User: The target is hydroxymyristoyl-ACP dehydratase from Pseudomonadota.

Target sequence: MDDASCGSFLIAADHPCLPGHFPGRPVVPGVVLLDEALALLFATRPGARLGSLRSVRFRLPVLPGQRVEVRQRSGEGAAVQLACRHDDETVLTASVILA

Starting minibinder: GETFRIREISPSRFVARLVTPGVVARMDARVEKNDDGTYTMHLEIEIKDDDGDEYTVRLNYREDAPPPDDEFLPAIYIIIYNLLYILIRYFLRR

This is the structural model for those sequences.
């Protein structure tokens, strides 16, 4: 099965999620990556809503300024596998059910 | 406004409630530290809105790069708070 691009995003160094995460070592919080990825997914699917979120895994840290590509792959029914990549390495995967 | 409450039941279990206009969301989070130094959070979330709609989510949330030890609790709080908002946003985006 082929996957399709949902676009990309970048968290700038002045993003308000970064102070305190972590002092002296800014790392984009995983939930921020998830939020951006879901925004891009749902931009490709007008009228859809989240039906469920079954799993989320963050494999590698993402630093401010790193561009993250978001890809989707449809499964059976309303299932979508969401994957985020930086420099050809997977940084986030999520199992999403649309409604 | 908004009311957010989180209570540590044990070092590995947290319960949280987020109340916003028209929405009540609750989470029961159980944290398992894996043998390889990663951790998995097993989350049960319930969202209820004023229209009577109810959403239940069981989510496995895993980070392979854990926070520093002295940032672990703050990181858990950030995850729980923001996940509740994300779920409200995308469940109720009609």
């Amino acid at each position: 099965m082929d996957d399709a691009s949902c676009g990309s995003f970048l968290i700038a160094a002045d993003h308000p999620c970064l102070p305190g995460h972590f002092p002296g070592r800014p790392v984009v919080p995983g939930v921020v990556l998830l939020d951006e990825a879901l925004a891009l997914l749902f931009a490709t699917r007008p009228g859809a809503r989240l039906g469920s979120l079954r799993s989320v895994r963050f494999r590698l840290p993402v630093l401010p300024g790193q561009r993250v590509e978001v890809r989707q792959r449809s499964g059976e029914g309303a299932a979508v596998q969401l994957a985020c990549r930086h420099d050809d390495e997977t940084v986030l995967t999520a199992s999403v059910i649309l409604a | 406004g908004e009311t957010f409450r989180i209570r540590e039941i044990s070092p590995s279990r947290f319960v949280a409630r987020l109340v916003t206009p028209g929405v009540v969301a609750r989470m029961d989070a159980r944290v398992e530290k894996n043998d390889d130094g990663t951790y998995t959070m097993h989350l049960e979330i319930e969202i209820k809105d004023d229209d009577g709609d109810e959403y239940t989510v069981r989510l496995n949330y895993r980070e392979d790069a854990p926070p520093p030890d002295d940032e672990f609790l703050p990181a858990i709080y950030i995850i729980i708070y923001n996940l509740l908002y994300i779920l409200i946003r995308y469940f109720l985006r009609r």

All structures and binding effects here are computed, not measured. What does R58E/Y61F/F91L do to the binder?

Advisor: Predicted binding is essentially unchanged, so the starting design remains the parent. Phe61 keeps Tyr61's contact with target Phe58 and trades target Val31 for Val56. On the binder's helix, Leu91 still meets target Leu50 and Gly51 but no longer reaches Ser52. Both replacements stay hydrophobic, which may explain the tolerance. Binder position 58 only grazes the target either way.

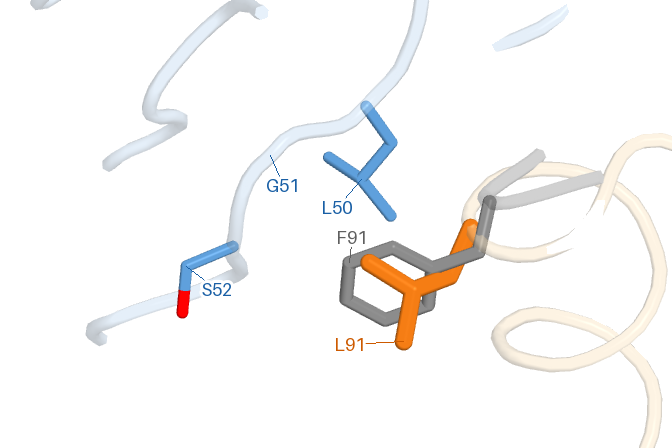
F91L, with the old side chain gray, the new one orange, and target Leu50, Gly51 and Ser52 blue. Dashes in these pictures mark polar contacts in a single prediction; the text counts only contacts that most of the models share.

User: What about I79L/R89G/R93A?

Advisor: Predicted affinity is much lower. Gly89 gives up the salt bridge to target Asp35, and glycine may also loosen the helix. Ala93 still touches target Arg49 but loses Arg93's contact with target Phe42 and its hydrogen bond to the Ala48 backbone. Leu79 meets target Val31 as isoleucine does.

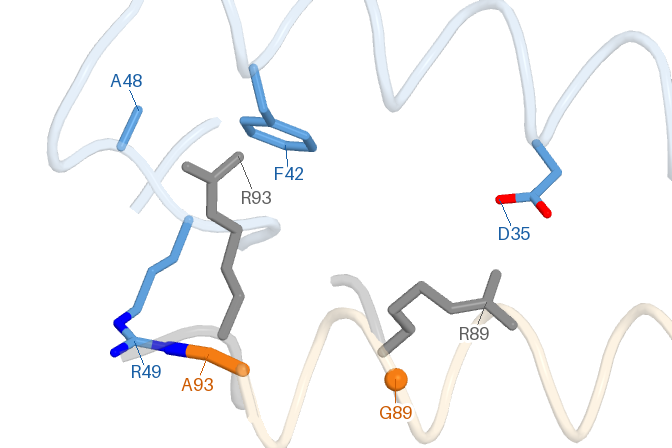
R93A and R89G with target Asp35, Phe42, Ala48 and Arg49.

User: And N60F/Y61I/L87R?

Advisor: Predicted binding is sharply reduced, with no reliable placement of the binder. In the parent, Asn60 pairs backbone to backbone with a target strand, Tyr61 rests on target Val31 and Phe58, and Leu87 on target Leu53. Putting arginine into that last hydrophobic contact is one plausible cause.

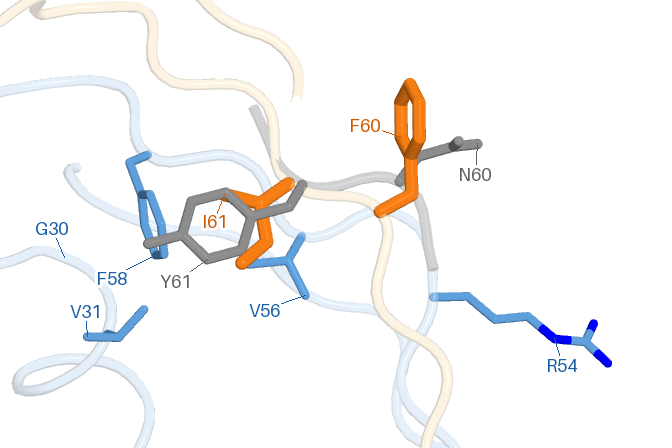
N60F and Y61I near target Val31, Arg54, Val56 and Phe58.

User: How does Y61W/D64N/R94Y fare?

Advisor: Its predicted affinity is lower. Trp61 reaches further, to target Leu34 and Val56, and Asn64 gains a hydrogen bond to the target's Leu60 backbone. However, the neutral amide cannot keep Asp64's salt bridge to target Arg57. That loss, or tryptophan's bulk, may outweigh the additions. Position 94 has no stable contact before or after.

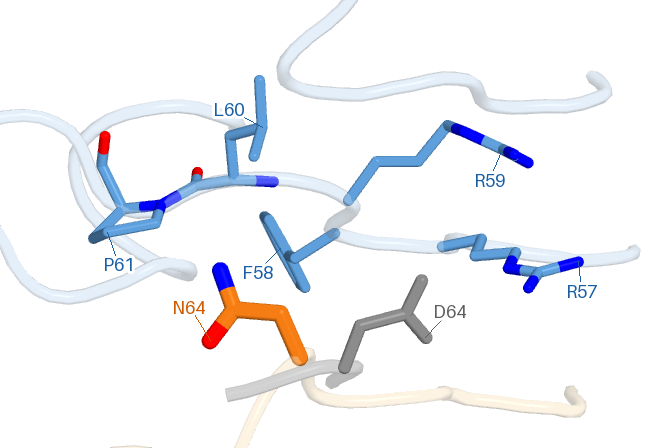
D64N beside target residues Arg57 through Pro61.

User: What happens with L59A/Y90R/R93E?

Advisor: Predicted binding is greatly reduced, and the bound arrangement is uncertain. The parent's Tyr90 lies against target Leu38, Ala39, Phe42 and Leu50 while hydrogen bonding to Asp35, a mixed role that suits a ring bearing a hydroxyl. Its loss is probably costly, but Leu59 on the strand and Arg93 beyond the helix are removed too.

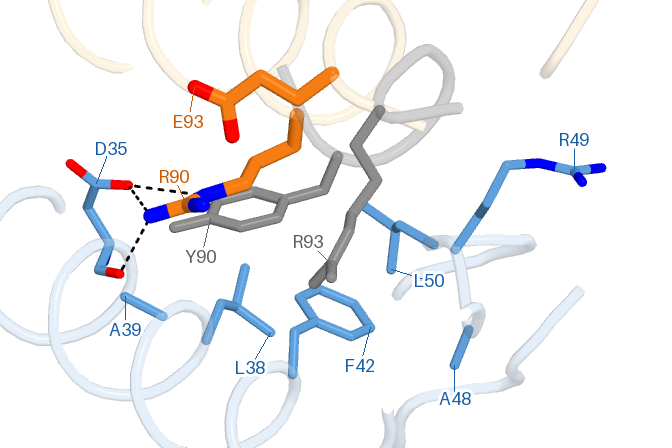
Y90R and R93E with target Asp35, Leu38, Phe42, Arg49 and Leu50.

User: And E63I/L87V/R93K?

Advisor: This variant has far lower predicted affinity and no dependable pose. In the parent, Glu63 touches target Phe58, Leu87 meets target Leu53, and Arg93 bonds to the target's Ala48 backbone. Valine and lysine preserve general character but may lack the necessary reach.

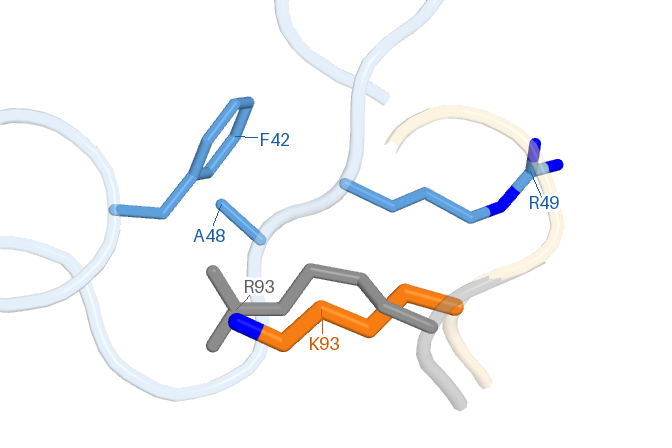
R93K with target Phe42, Ala48 and Arg49.

User: What does N60K/R62E/A65I do?

Advisor: Predicted binding is improved, and this variant becomes the parent. Arg62 holds a positive charge near target Arg57, so glutamate presumably relieves repulsion. Where Ala65 only brushes target Pro61, the larger Ile65 lies against target Phe58, Arg59, Leu60 and Pro61. Positions 60 and 62 keep their backbone pairing with the target strand. Charge relief and added packing could both contribute.

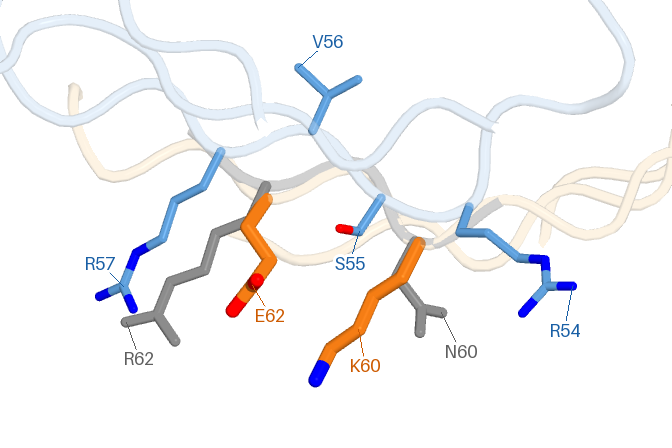
R62E and N60K along target Arg54, Ser55, Val56 and Arg57.

User: How about L59K/I65R/I86V?

Advisor: Predicted affinity is far lower than the new parent's, and the binder cannot be placed with confidence. Two hydrophobic side chains become positive, Lys59 near target Arg54 and Arg65 near target Arg59, which suggests repulsion. Valine also shortens the side chain that meets target Val31 and Asp35.

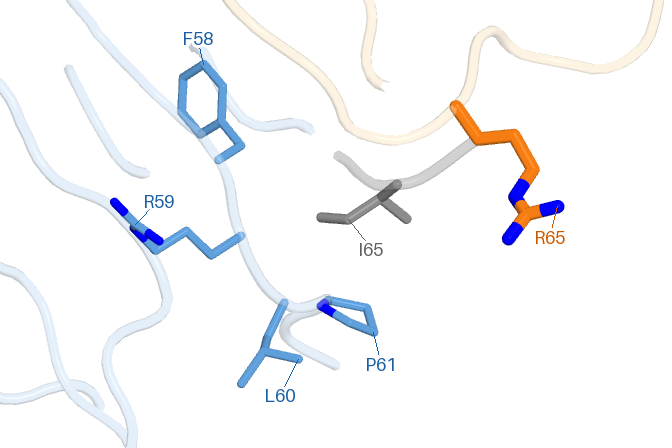
I65R, overlaid on the parent's pose, with target Phe58, Arg59, Leu60 and Pro61.

User: And K60R/E63K/R93T?

Advisor: Predicted binding is strongly reduced. Lys63 loses Glu63's contact with target Phe58 and brings a like charge near target Arg57. Thr93 lets go of target Ala48 and Arg49, and Arg60 loses the backbone bond to target Arg54. A new salt bridge from Glu62 to target Arg57 apparently cannot compensate.

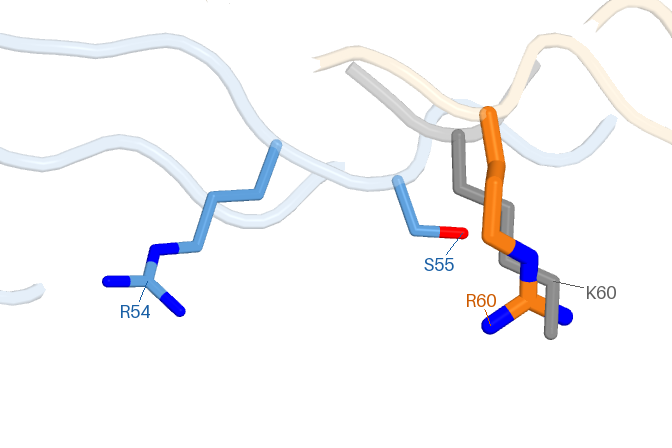
K60R beside target Arg54 and Ser55.

User: What comes of I86K/Y90W/F91V?

Advisor: The result is lower predicted affinity. Lys86 forms a salt bridge with target Asp35 but gives up Ile86's hydrophobic contact with target Val31. Trp90 preserves tyrosine's packing, though not its hydrogen bonds to the backbone of target Asp35 and Ala39. The smaller Val91 keeps target Leu50 but leaves Gly51 and Ser52.

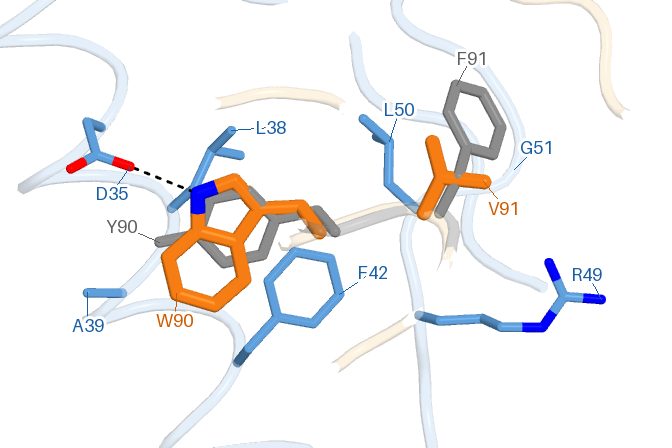
Y90W and F91V with target Asp35, Leu38, Ala39, Phe42 and Leu50.

User: What about K60R/N82T/F91M?

Advisor: Predicted binding is about the same, and the parent stays. Arg60 keeps the backbone pairing this time, and Thr82 meets target Val31 as asparagine does. Met91 loses target Gly51 and Ser52 but holds Leu50, and its backbone bonds to target Arg49. This suggests that K60R alone does not explain the drop with K60R/E63K/R93T.

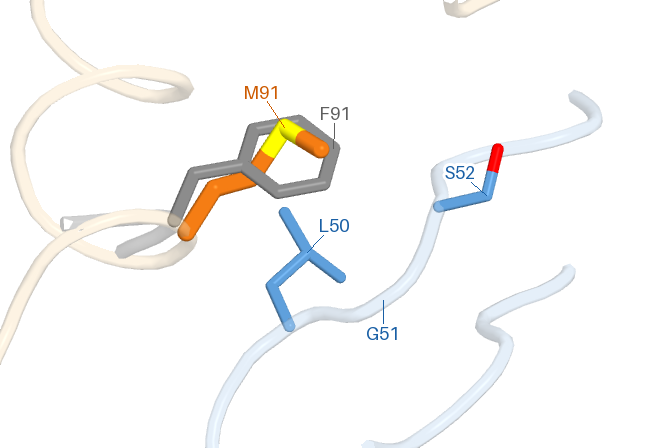
F91M with target Leu50, Gly51 and Ser52.

User: And K60E/E71P/R93I?

Advisor: Predicted affinity is much lower. Contacts fray in separate places: Glu60 loses the backbone bond to target Arg54, Pro71 leaves target Phe22, and Ile93 hardly reaches target Arg49. Isoleucine's side chain also cannot donate the hydrogen bond that arginine gives target Ala48.

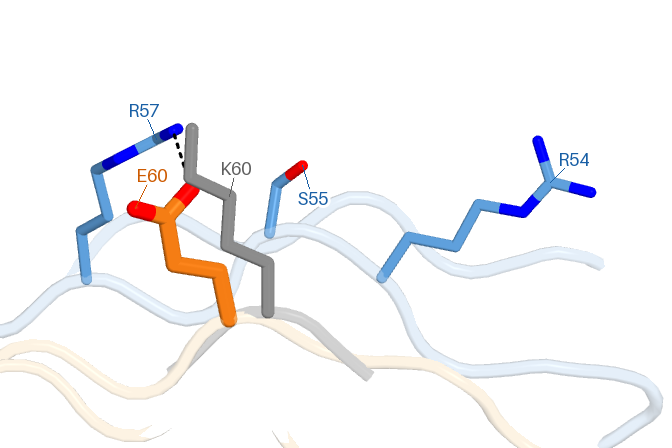
K60E near target Arg54, Ser55 and Arg57.

User: How does L59N/N82V/R93P compare?

Advisor: Predicted binding is reduced by a wide margin. Leu59 spans target Leu53, Arg54 and Ser55, whereas polar Asn59 engages only Leu53, albeit with a new hydrogen bond. Pro93 loses the bond to target Ala48 and scarcely meets Arg49. Val82 retains target Val31, making the other substitutions likelier causes.

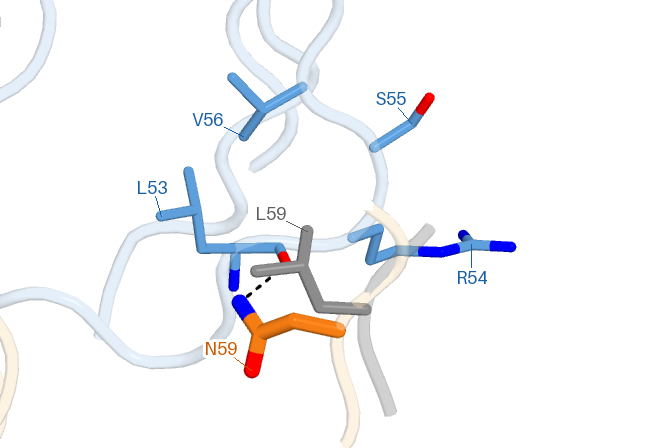
L59N with target Leu53, Arg54, Ser55 and Val56.

User: What does V57A/E63K/F91I give?

Advisor: It gives lower predicted affinity. Lys63 largely withdraws from target Phe58, and nearby Ile65 loses target Phe58 and Arg59. Lysine may be ill suited to this arginine-rich edge. Ile91 touches only target Leu50, and Ala57 loses valine's marginal contact with target Ser52 and Leu53.

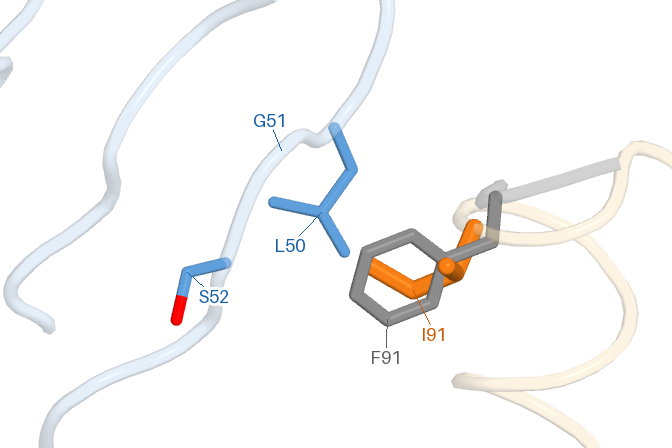
F91I beside target Leu50, Gly51 and Ser52.

User: And Y61L/I78L/F91M?

Advisor: Predicted affinity is higher, making this the new parent. Ile78 only skims the target, while Leu78, branching further from the backbone, settles against target His21 and Pro29. Leu61 keeps target Val56 and Phe58 but releases Val31, and Met91 again holds target Leu50 and bonds to Arg49. Elsewhere, Glu62 gains a salt bridge to target Arg57 and Ile86 reaches target Leu34. Since F91M also appears in a neutral variant, the other substitutions may matter more, though neither is isolated.

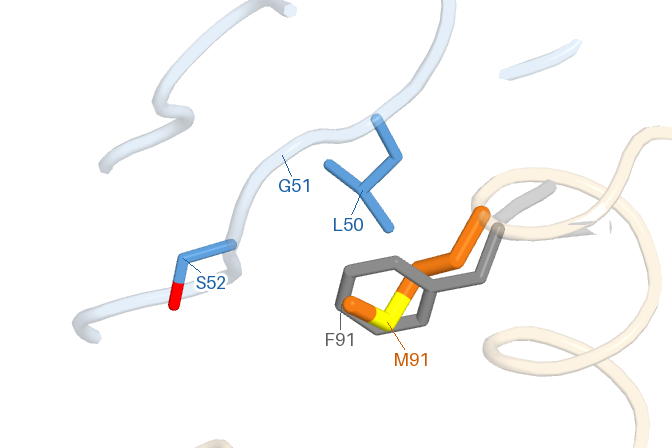
F91M near target Leu50, Gly51 and Ser52.

User: What about R58I/P67G/I86Y?

Advisor: Predicted binding is heavily reduced, leaving no trustworthy pose. The parent's Ile86 fits among target Val31, Leu34 and Asp35, where tyrosine may be too bulky. Gly67 removes a proline that rests on target Phe22 and could make the loop floppier. Binder Arg58 has little contact to lose.

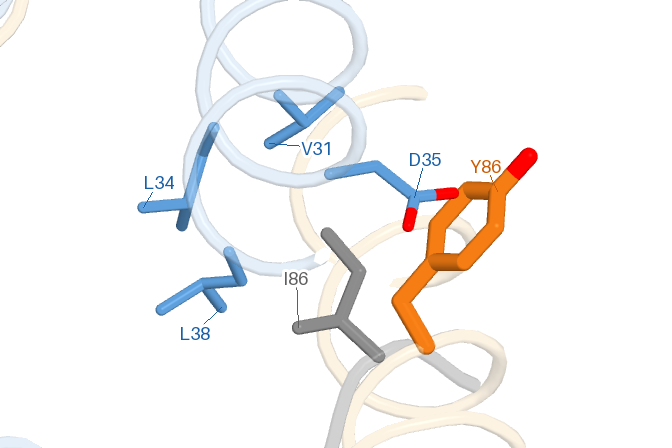
I86Y, overlaid on the parent's pose, with target Val31, Leu34, Asp35 and Leu38.

User: Which design is best overall?

Advisor: The one carrying N60K/R62E/A65I and Y61L/I78L/F91M. Its predicted affinity is far higher than the starting design's, and its interface is modelled with confidence.

Final sequence: GETFRIREISPSRFVARLVTPGVVARMDARVEKNDDGTYTMHLEIEIKDDDGDEYTVRLKLEEDIPPPDDEFLPAIYLIIYNLLYILIRYMLRR

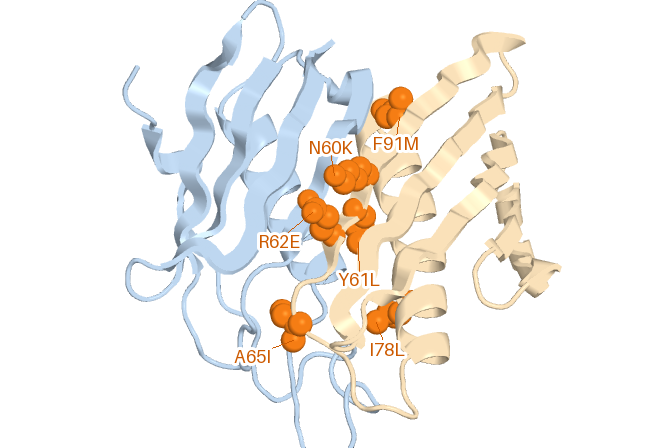
The final complex, with the target pale blue, the binder pale orange, and side chains that differ from the start as orange spheres.

User: What does this target want from a binder?

Advisor: The predictions favor backbone pairing from binder positions 60, 62 and 64 to target Arg54, Val56 and Phe58, with acidic side chains at 62 and 64 facing target Arg57. Hydrophobic residues flank that pairing: Leu59 on target Leu53, Leu61 on target Val56 and Phe58, and Ile65 on the following target loop.

Along the helix, they favor Leu78 against target His21 and Pro29, aliphatic residues at 79, 86 and 87, Arg89 opposite target Asp35, and Tyr90 for both packing and hydrogen bonds. Position 91 accommodates phenylalanine, leucine or methionine, and Arg93 ties the binder's tail to target Ala48 and Arg49.

They disfavor positive charge near target Arg57 and Arg59, small or polar residues at binder position 59, and replacing Ile86, Tyr90 or Arg93. Because the substitutions come in groups, each single-position preference remains an inference.